# Designing a minibinder for a cupin domain, mutation by mutation

The target is an (S)-ureidoglycine aminohydrolase cupin domain-containing protein from Mesangiospermae.

Target sequence: MASAFAFASGTSPSFLPSNSLKPKHSPLRRPLAPINIRSESMATEKLGIKVETNPSESKLSQLGVRQWPKWGCPPSKFPWTYSSKETCYLLEGKVKVYPEGSNDFVEINAGDLVEFPKGMSCTWEVSVAVDKHYKFE

Starting binder: QNEFMKMTQEDWEEFMKMFQIFKKKYKEENGDTKSDPELFDIFMEMFMKAKKSPEKMKEMEKEFEELQ

Computed backbone of the complex, before any changes:
């Protein structure tokens, strides 16, 4: 089984319409951008925070997310401490979460299912008002 | 929806400052028996009640300044 090399583009390609050549339609490549959007969820972990973007409705129903208590806040910046592991689902919001002792952050947005680890202290920097469901453990 | 929708930005900032003090005091006396969102809701109710009276709000502010 041959592994395909991932080819990282080192440039920021601009798909500027070229006036002299039509986009080349190689038989080995699709000529158009993928149509398949918003059908995939993605899960990542950074700085101890797990983020799954756009989880399916069946997953949300299986977890019972929409029956969890609600919480929210306006745009603001404040410290926060997670004395227990917390799972939340953002209906609205845009937040940069800075774990204590770090200048780096994890951004969470509307449509994200997020797990915060027990014992984390952080700063929330909220740029779009938050409306979320949450559950602690 | 949420009680914060009824607050000015200045009220929210004051609330959050006092909430950090409240949360610390609660955890010192009771341990980790309530989640941060639960404590938030408890303190929001207290804050909104005090906010109905400027006199009660000043009393609460003085109490929290003394607690640090």
């Amino acid at each position: 089984m041959a592994s395909a090399f991932a080819f990282a583009s080192g440039t920021s390609p601009s798909f500027l319409p070229s006036n002299s050549l039509k986009p080349k339609h190689s038989p080995l490549r699709r000529p158009l951008a993928p149509i398949n959007i918003r059908s995939e969820s993605m899960a990542t972990e950074k700085l101890g925070i797990k983020v799954e973007t756009n989880p399916s409705e069946s997953k949300l129903s299986q977890l019972g997310v929409r029956q969890w208590p609600k919480w929210g806040c306006p745009p603001s910046k404040f410290p926060w401490t997670y004395s227990s592991k917390e799972t939340c689902y953002l209906l609205e919001g845009k937040v940069k979460v800075y774990p204590e002792g770090s200048n780096d952050f994890v951004e969470i947005n509307a449509g994200d299912l997020v797990e915060f680890p027990k014992g984390m202290s952080c700063t929330w920097e909220v740029s779009v008002a938050v409306d979320k469901h949450y559950k602690f453990e | 929806q949420n009680e914060f929708m009824k607050m000015t930005q200045e009220d929210w900032e004051e609330f959050m400052k006092m909430f950090q003090i409240f949360k610390k005091k609660y955890k010192e006396e009771n341990g980790d028996t309530k989640s941060d969102p639960e404590l938030f809701d408890i303190f929001m109710e207290m804050f909104m009640k005090a906010k109905k009276s400027p006199e009660k709000m000043k009393e609460m502010e003085k109490e929290f300044e003394e607690l640090q």

Every structure and binding outcome here is computed, not measured.

## 1. Phe19Ala and Pro37Ser

Q: The binder's Phe19, in helix 1, grazes target Trp80, and Pro37, in helix 2, rests against it. What happens with alanine and serine in their places?

A: Predicted affinity is lower, and the model cannot place the variant reliably. Both mutations remove a ring near Trp80, but either could be responsible.

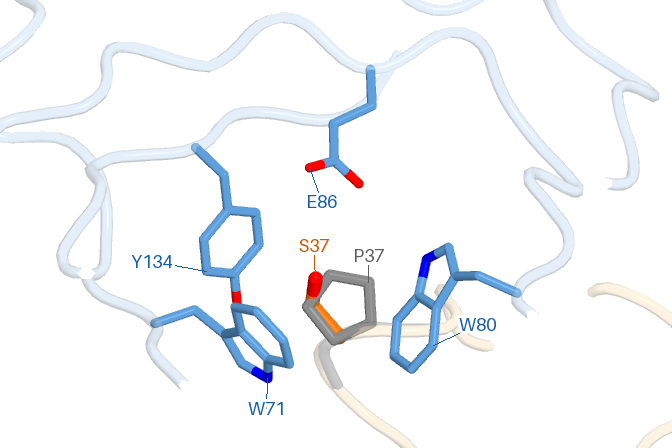
Pro37Ser overlaid on the earlier pose near target Trp71, Trp80 and Tyr134, with the old side chain gray, the new one orange and target residues blue. These views use one predicted model apiece and draw its polar contacts as dashes; the text goes by what most predictions agree on, which may be fewer bonds.

## 2. Asn2Leu

Q: Asn2, in the binder's N-terminal loop, brushes target Lys70 and Trp71. How does leucine compare?

A: Predicted binding is improved, and this variant becomes the parent sequence, the base for further mutations. Leu2 makes no consistent contact with the target, so the contacts leave the gain unexplained.

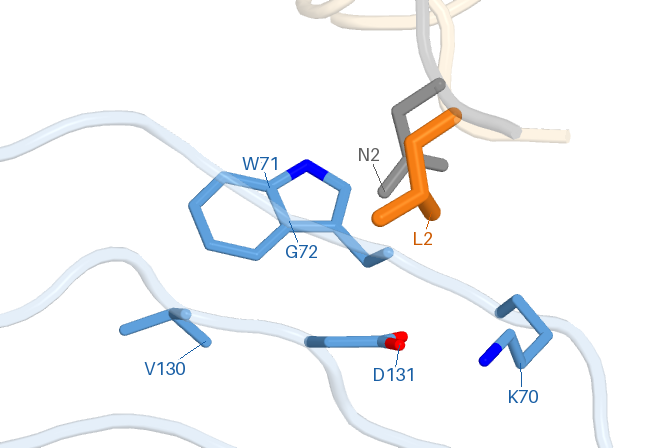
Asn2Leu near target Lys70, Trp71 and Asp131.

## 3. Leu2Met and Phe19Glu

Q: Binder Leu2 has no stable partner, while Phe19 leans on target Trp80. What do methionine at 2 and glutamate at 19 do?

A: The variant scores far below the parent sequence, and its pose is uncertain. Putting a charge in place of an aromatic contact is a plausible cause, though Met2 may contribute.

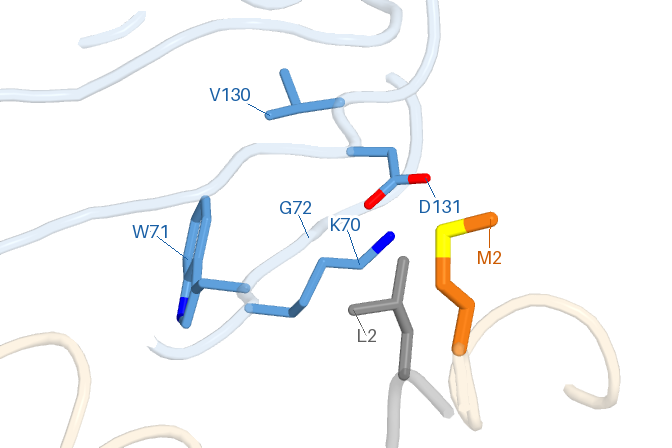
Leu2Met near target Lys70, Trp71 and Asp131.

## 4. Leu2Tyr and Asp36Glu

Q: Binder Leu2 is still unengaged, and Asp36, in helix 2, sits against target Trp80. What about tyrosine at 2 and a longer acid at 36?

A: Predicted affinity is higher, and both mutations enter the parent sequence. Tyr2 lies against target Lys70, Trp71, Gly72 and Asp131, hydrogen bonding to Asp131 and the Trp71 backbone. Glu36 keeps the Trp80 contact. A ring with a polar tip seems well suited to these strands, although the two mutations' effects cannot be separated.

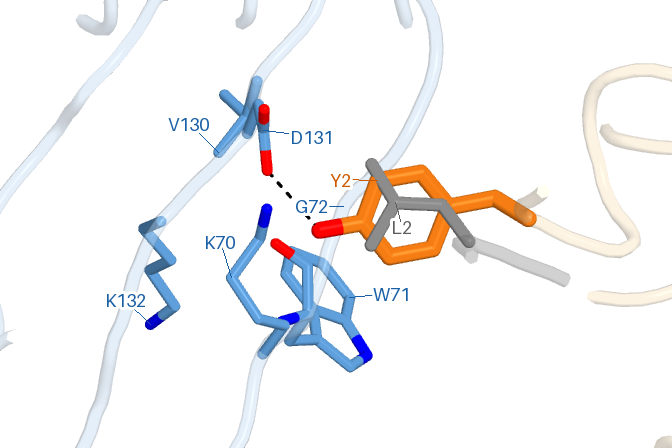
Leu2Tyr with target Lys70, Trp71, Gly72 and Asp131.

## 5. Glu36Trp

Q: Binder Glu36 touches target Trp80. How does a tryptophan fare there?

A: It is a much poorer predicted binder, with no dependable pose. The indole may be too bulky, or the negative charge may matter.

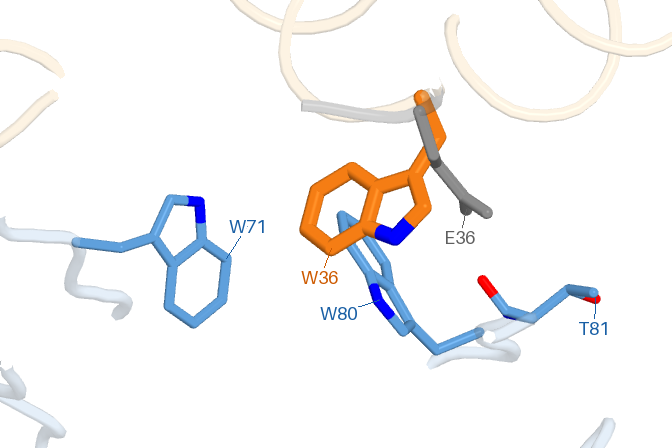
Glu36Trp overlaid on the earlier pose beside target Trp71, Trp80 and Thr81.

## 6. Met16Ile

Q: Met16, in the binder's helix 1, contacts target Phe78 and Trp80. What does branched isoleucine change?

A: Predicted binding is essentially unchanged, and Met16 stays. Ile16 reaches only Phe78, but the binder shifts: its Trp12 meets target Ser76, and its Glu36 touches target Thr81 and hydrogen bonds to that backbone. These gains may offset the loss.

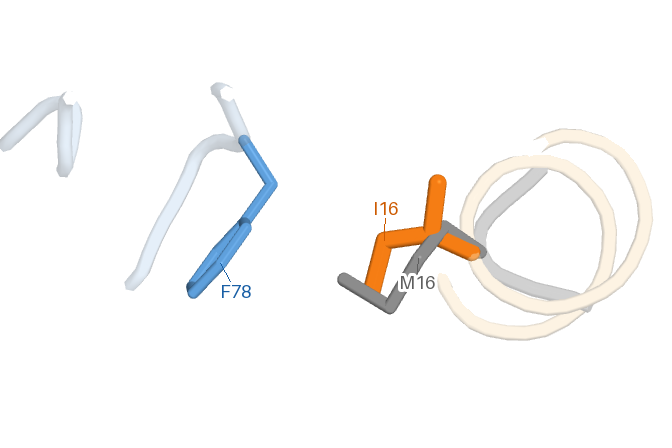
Met16Ile beside target Phe78, with the old binder overlaid on the new pose.

## 7. Tyr2Arg

Q: Binder Tyr2 covers target Lys70 through Gly72 and hydrogen bonds to Asp131 and the Trp71 backbone. What if it becomes positively charged arginine?

A: Predicted affinity is much lower. Arg2 forms no lasting contact, even with acidic Asp131. The pose moves, and binder Pro37 trades target Phe136 for Trp71. A flexible cation apparently cannot stand in for the ring and its hydrogen bonds.

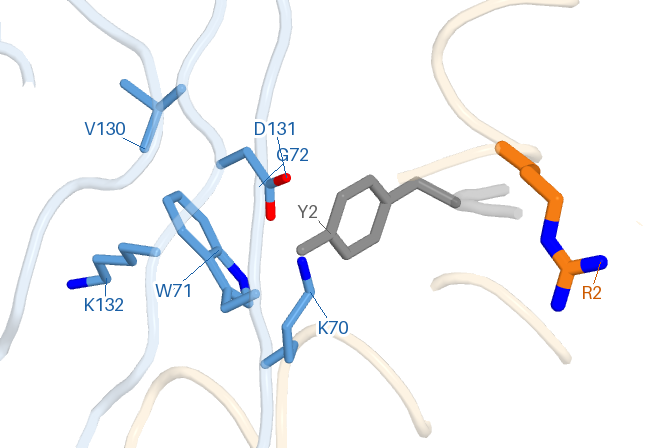
Tyr2Arg near target Lys70, Trp71, Gly72 and Asp131.

## 8. Tyr2Glu

Q: Binder Tyr2 has both target Lys70 and Asp131 among its partners. How does a negative charge do?

A: Glutamate is expected to hurt badly, and no convincing pose emerges. It gives up the aromatic surface and may be repelled by Asp131.

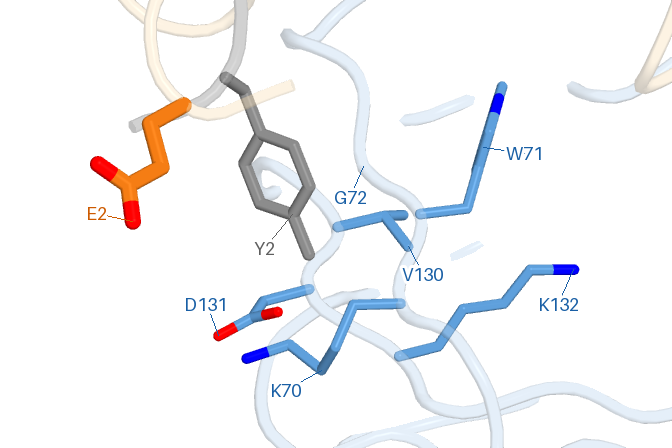
Tyr2Glu overlaid on the earlier pose near target Lys70, Trp71 and Asp131.

## 9. Glu36Asn

Q: What if binder Glu36, which lies against target Trp80, becomes the shorter, neutral asparagine?

A: The variant scores far below the parent sequence and cannot be positioned with confidence. Similarly sized aspartate served here in earlier designs, so the results for asparagine and tryptophan suggest a preference for an acid. No observed contact explains why.

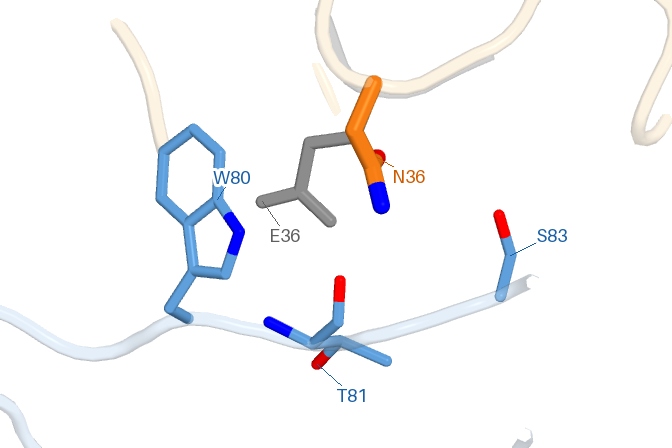
Glu36Asn overlaid on the earlier pose beside target Trp80, Thr81 and Ser83.

## 10. Pro37Thr

Q: In the current parent sequence, Pro37 rests on target Phe136. What is the effect of threonine?

A: Predicted binding is sharply reduced, and the placement becomes unreliable. Proline fits well against aromatic faces and near the starts of helices, and threonine may lose both advantages.

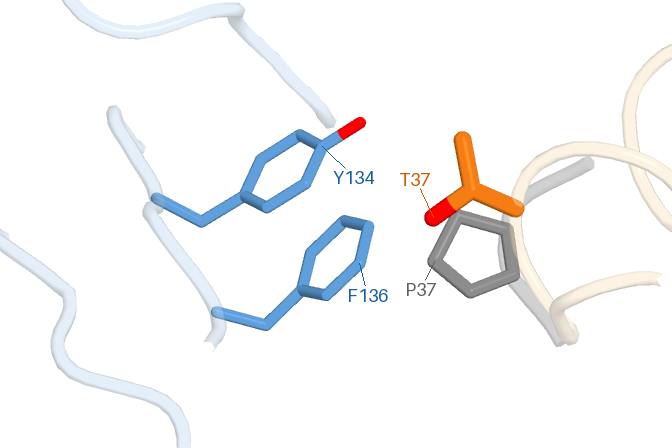
Pro37Thr overlaid on the earlier pose beside target Tyr134 and Phe136.

## 11. Phe4Tyr

Q: Phe4, in the binder's N-terminal loop, lies across target Gly72, Cys73 and Pro74. What does adding a hydroxyl do?

A: The variant is a much better predicted binder and becomes the parent sequence. Tyr4 keeps the same partners, with no new hydrogen bond of its own. Elsewhere, binder Pro37 gains target Trp80, and Glu36 touches target Thr81 and hydrogen bonds to its backbone. The hydroxyl may subtly reseat the binder, but the local contacts do not show how.

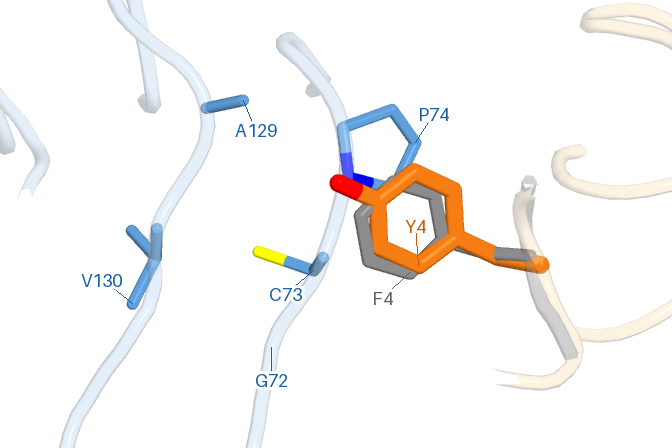
Phe4Tyr with target Gly72, Cys73 and Pro74.

## 12. Tyr4Ile and Gln20Val

Q: Binder Tyr4 spans target Gly72 through Pro74, and Gln20, in helix 1, meets target Pro79. How do isoleucine at 4 and valine at 20 perform?

A: Predicted affinity is far lower, with no trustworthy pose. Isoleucine lacks a flat ring, and valine is shorter than glutamine and less suited to helices. Either or both could matter.

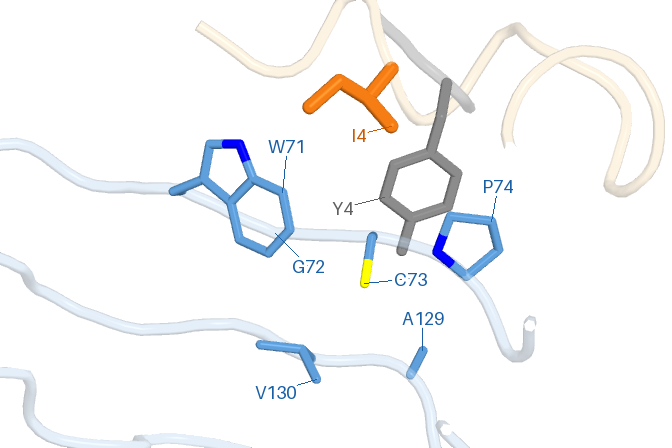
Tyr4Ile near target Gly72, Cys73 and Pro74.

## 13. Pro37Asp

Q: Binder Pro37 now nestles among target Trp80, Tyr134 and Phe136. What happens with aspartate?

A: Predicted binding is greatly reduced. Asp37 retains only Phe136, and the binder moves. Its Tyr2 loses target Trp71 and Gly72, while its Tyr4 and Trp12 pick up Trp71 and its Met5 reaches target Asp131. The aromatic cluster probably disfavors a polar replacement for proline, as with threonine.

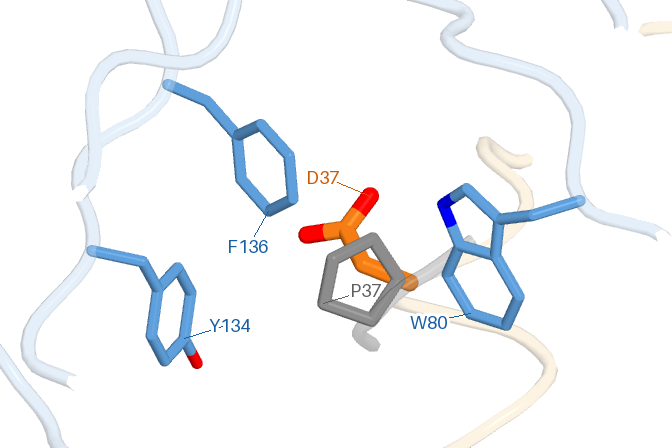
Pro37Asp with target Trp80, Tyr134 and Phe136.

## 14. Met16Leu

Q: Binder Met16 now contacts just target Phe78. How does leucine compare?

A: It scores below the parent sequence. Leu16 still touches Phe78, but the pose changes and binder Gln9 loses its hydrogen bond to the target Pro75 backbone. Since isoleucine was neutral in an earlier background, the cause may be leucine's particular shape rather than branching itself.

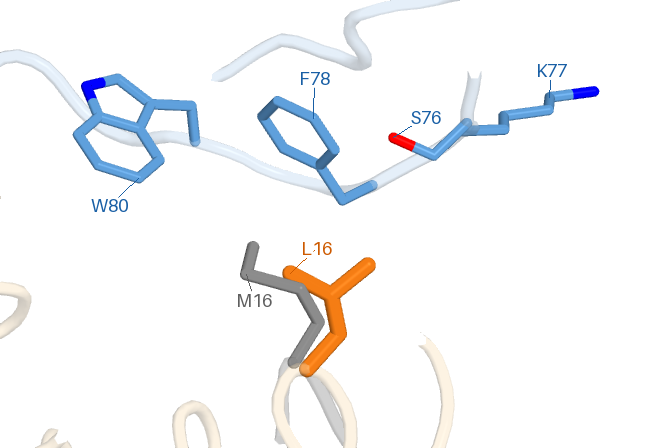
Met16Leu near target Ser76, Phe78 and Trp80.

## 15. Met16Leu and Met48Val

Q: Binder Met16 touches target Phe78, while Met48, in helix 2, has no regular target partner. What if leucine at 16 is paired with valine at 48?

A: Predicted affinity is lower. Leu16 keeps Phe78, Val48 stays out of contact, and the shifted binder again loses the bond from its Gln9 to target Pro75. This resembles Met16Leu alone, so Val48 seems to add little.

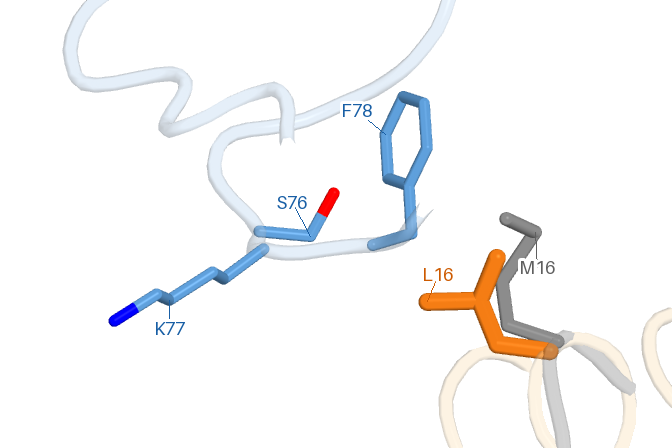
Met16Leu near target Ser76, Lys77 and Phe78, with the old binder overlaid on the new pose.

## 16. Asp32Asn and Pro37Asp

Q: Binder Asp32 lies in a loop without sustained target contact, and Pro37 meets target Trp80, Tyr134 and Phe136. What follows from asparagine at 32 and aspartate at 37?

A: This is a far poorer predicted binder, and its pose is unresolved. Pro37Asp alone caused a large drop, so it is probably the main cause, and Asn32 does not rescue it.

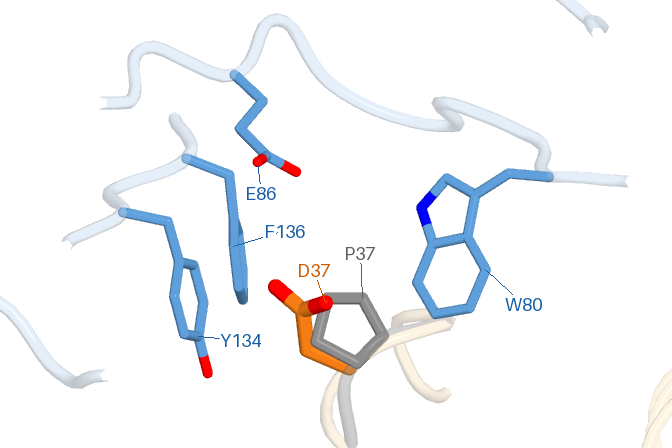
Pro37Asp overlaid on the earlier pose near target Trp80, Tyr134 and Phe136.

## 17. Phe40Leu

Q: Phe40, in the binder's helix 2, contacts target Trp71 and Trp80. What does a nonaromatic hydrophobe do here?

A: Leucine is expected to hurt substantially. Leu40 only skims Trp71, and the binder slides. Its Gln9 and Glu36 lose their hydrogen bonds to the target backbone, despite new contacts with target Ser76 and Trp71 from helix 1. Spanning the tryptophans likely takes a broad ring.

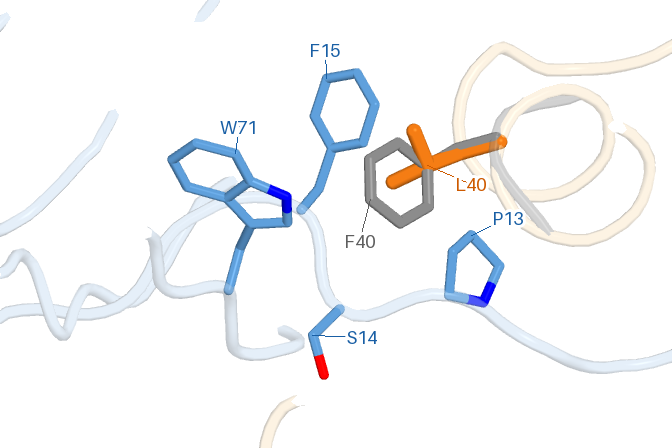
Phe40Leu with target Pro13, Ser14, Phe15 and Trp71, the old binder overlaid on the new pose.

## 18. Ser35Gly

Q: Ser35, in the loop before the binder's helix 2, sits against target Phe136. What if its side chain is removed?

A: Predicted binding is reduced. Gly35 hardly reaches Phe136, and in the altered pose binder Phe22 and Lys25 meet target Phe5, while binder Ile42 meets target Ala8. Glycine may both give up contact and loosen the loop.

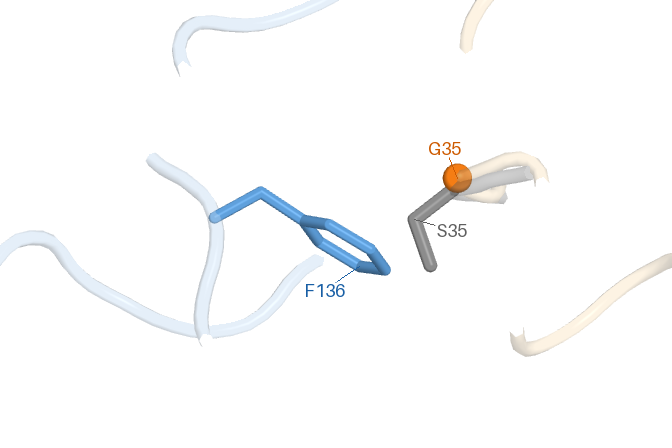
Ser35Gly beside target Phe136, with the old binder overlaid on the new pose.

## What this target wants

The best design is variant 11, which carries Asn2Tyr, Phe4Tyr and Asp36Glu. Its predicted affinity is far higher than the starting binder's, and its interface is modelled with confidence.

Final binder: QYEYMKMTQEDWEEFMKMFQIFKKKYKEENGDTKSEPELFDIFMEMFMKAKKSPEKMKEMEKEFEELQ

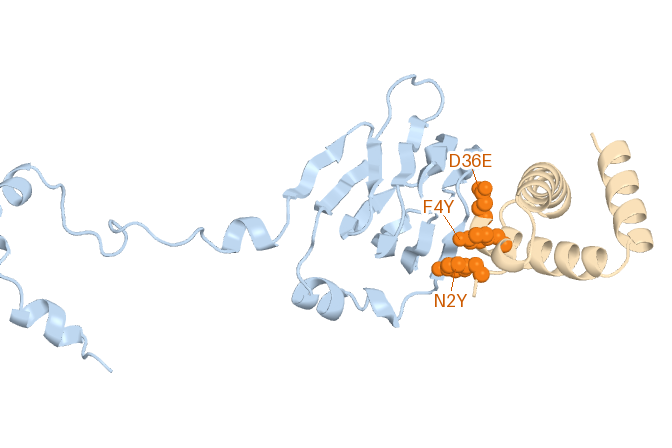
The final complex, with the target pale blue, the binder pale orange and side chains that differ from the start as orange spheres.

The predictions favor tyrosines in the binder's N-terminal loop: Tyr2 to pack and hydrogen bond at target Trp71 and Asp131, and Tyr4 to cover target Gly72 through Pro74. At binder position 16, they favor methionine against target Phe78, with isoleucine tolerated. Around helix 2, they favor Ser35 against target Phe136, an acid at 36 beside target Trp80 and Thr81, Pro37 in the aromatic cluster, and Phe40 across target Trp71 and Trp80.

Helix 1 also supplies Gln9 and Trp12, hydrogen bonded to the target's Pro75 backbone and Ser76 respectively, along with Phe19 on target Trp80 and Gln20 on target Pro79. None was mutated alone, so their individual importance is less certain.

In the binder, the predictions argue against a charge at 2, leucine at 16 or 40, glycine at 35, tryptophan or asparagine at 36, and polar replacements for Pro37.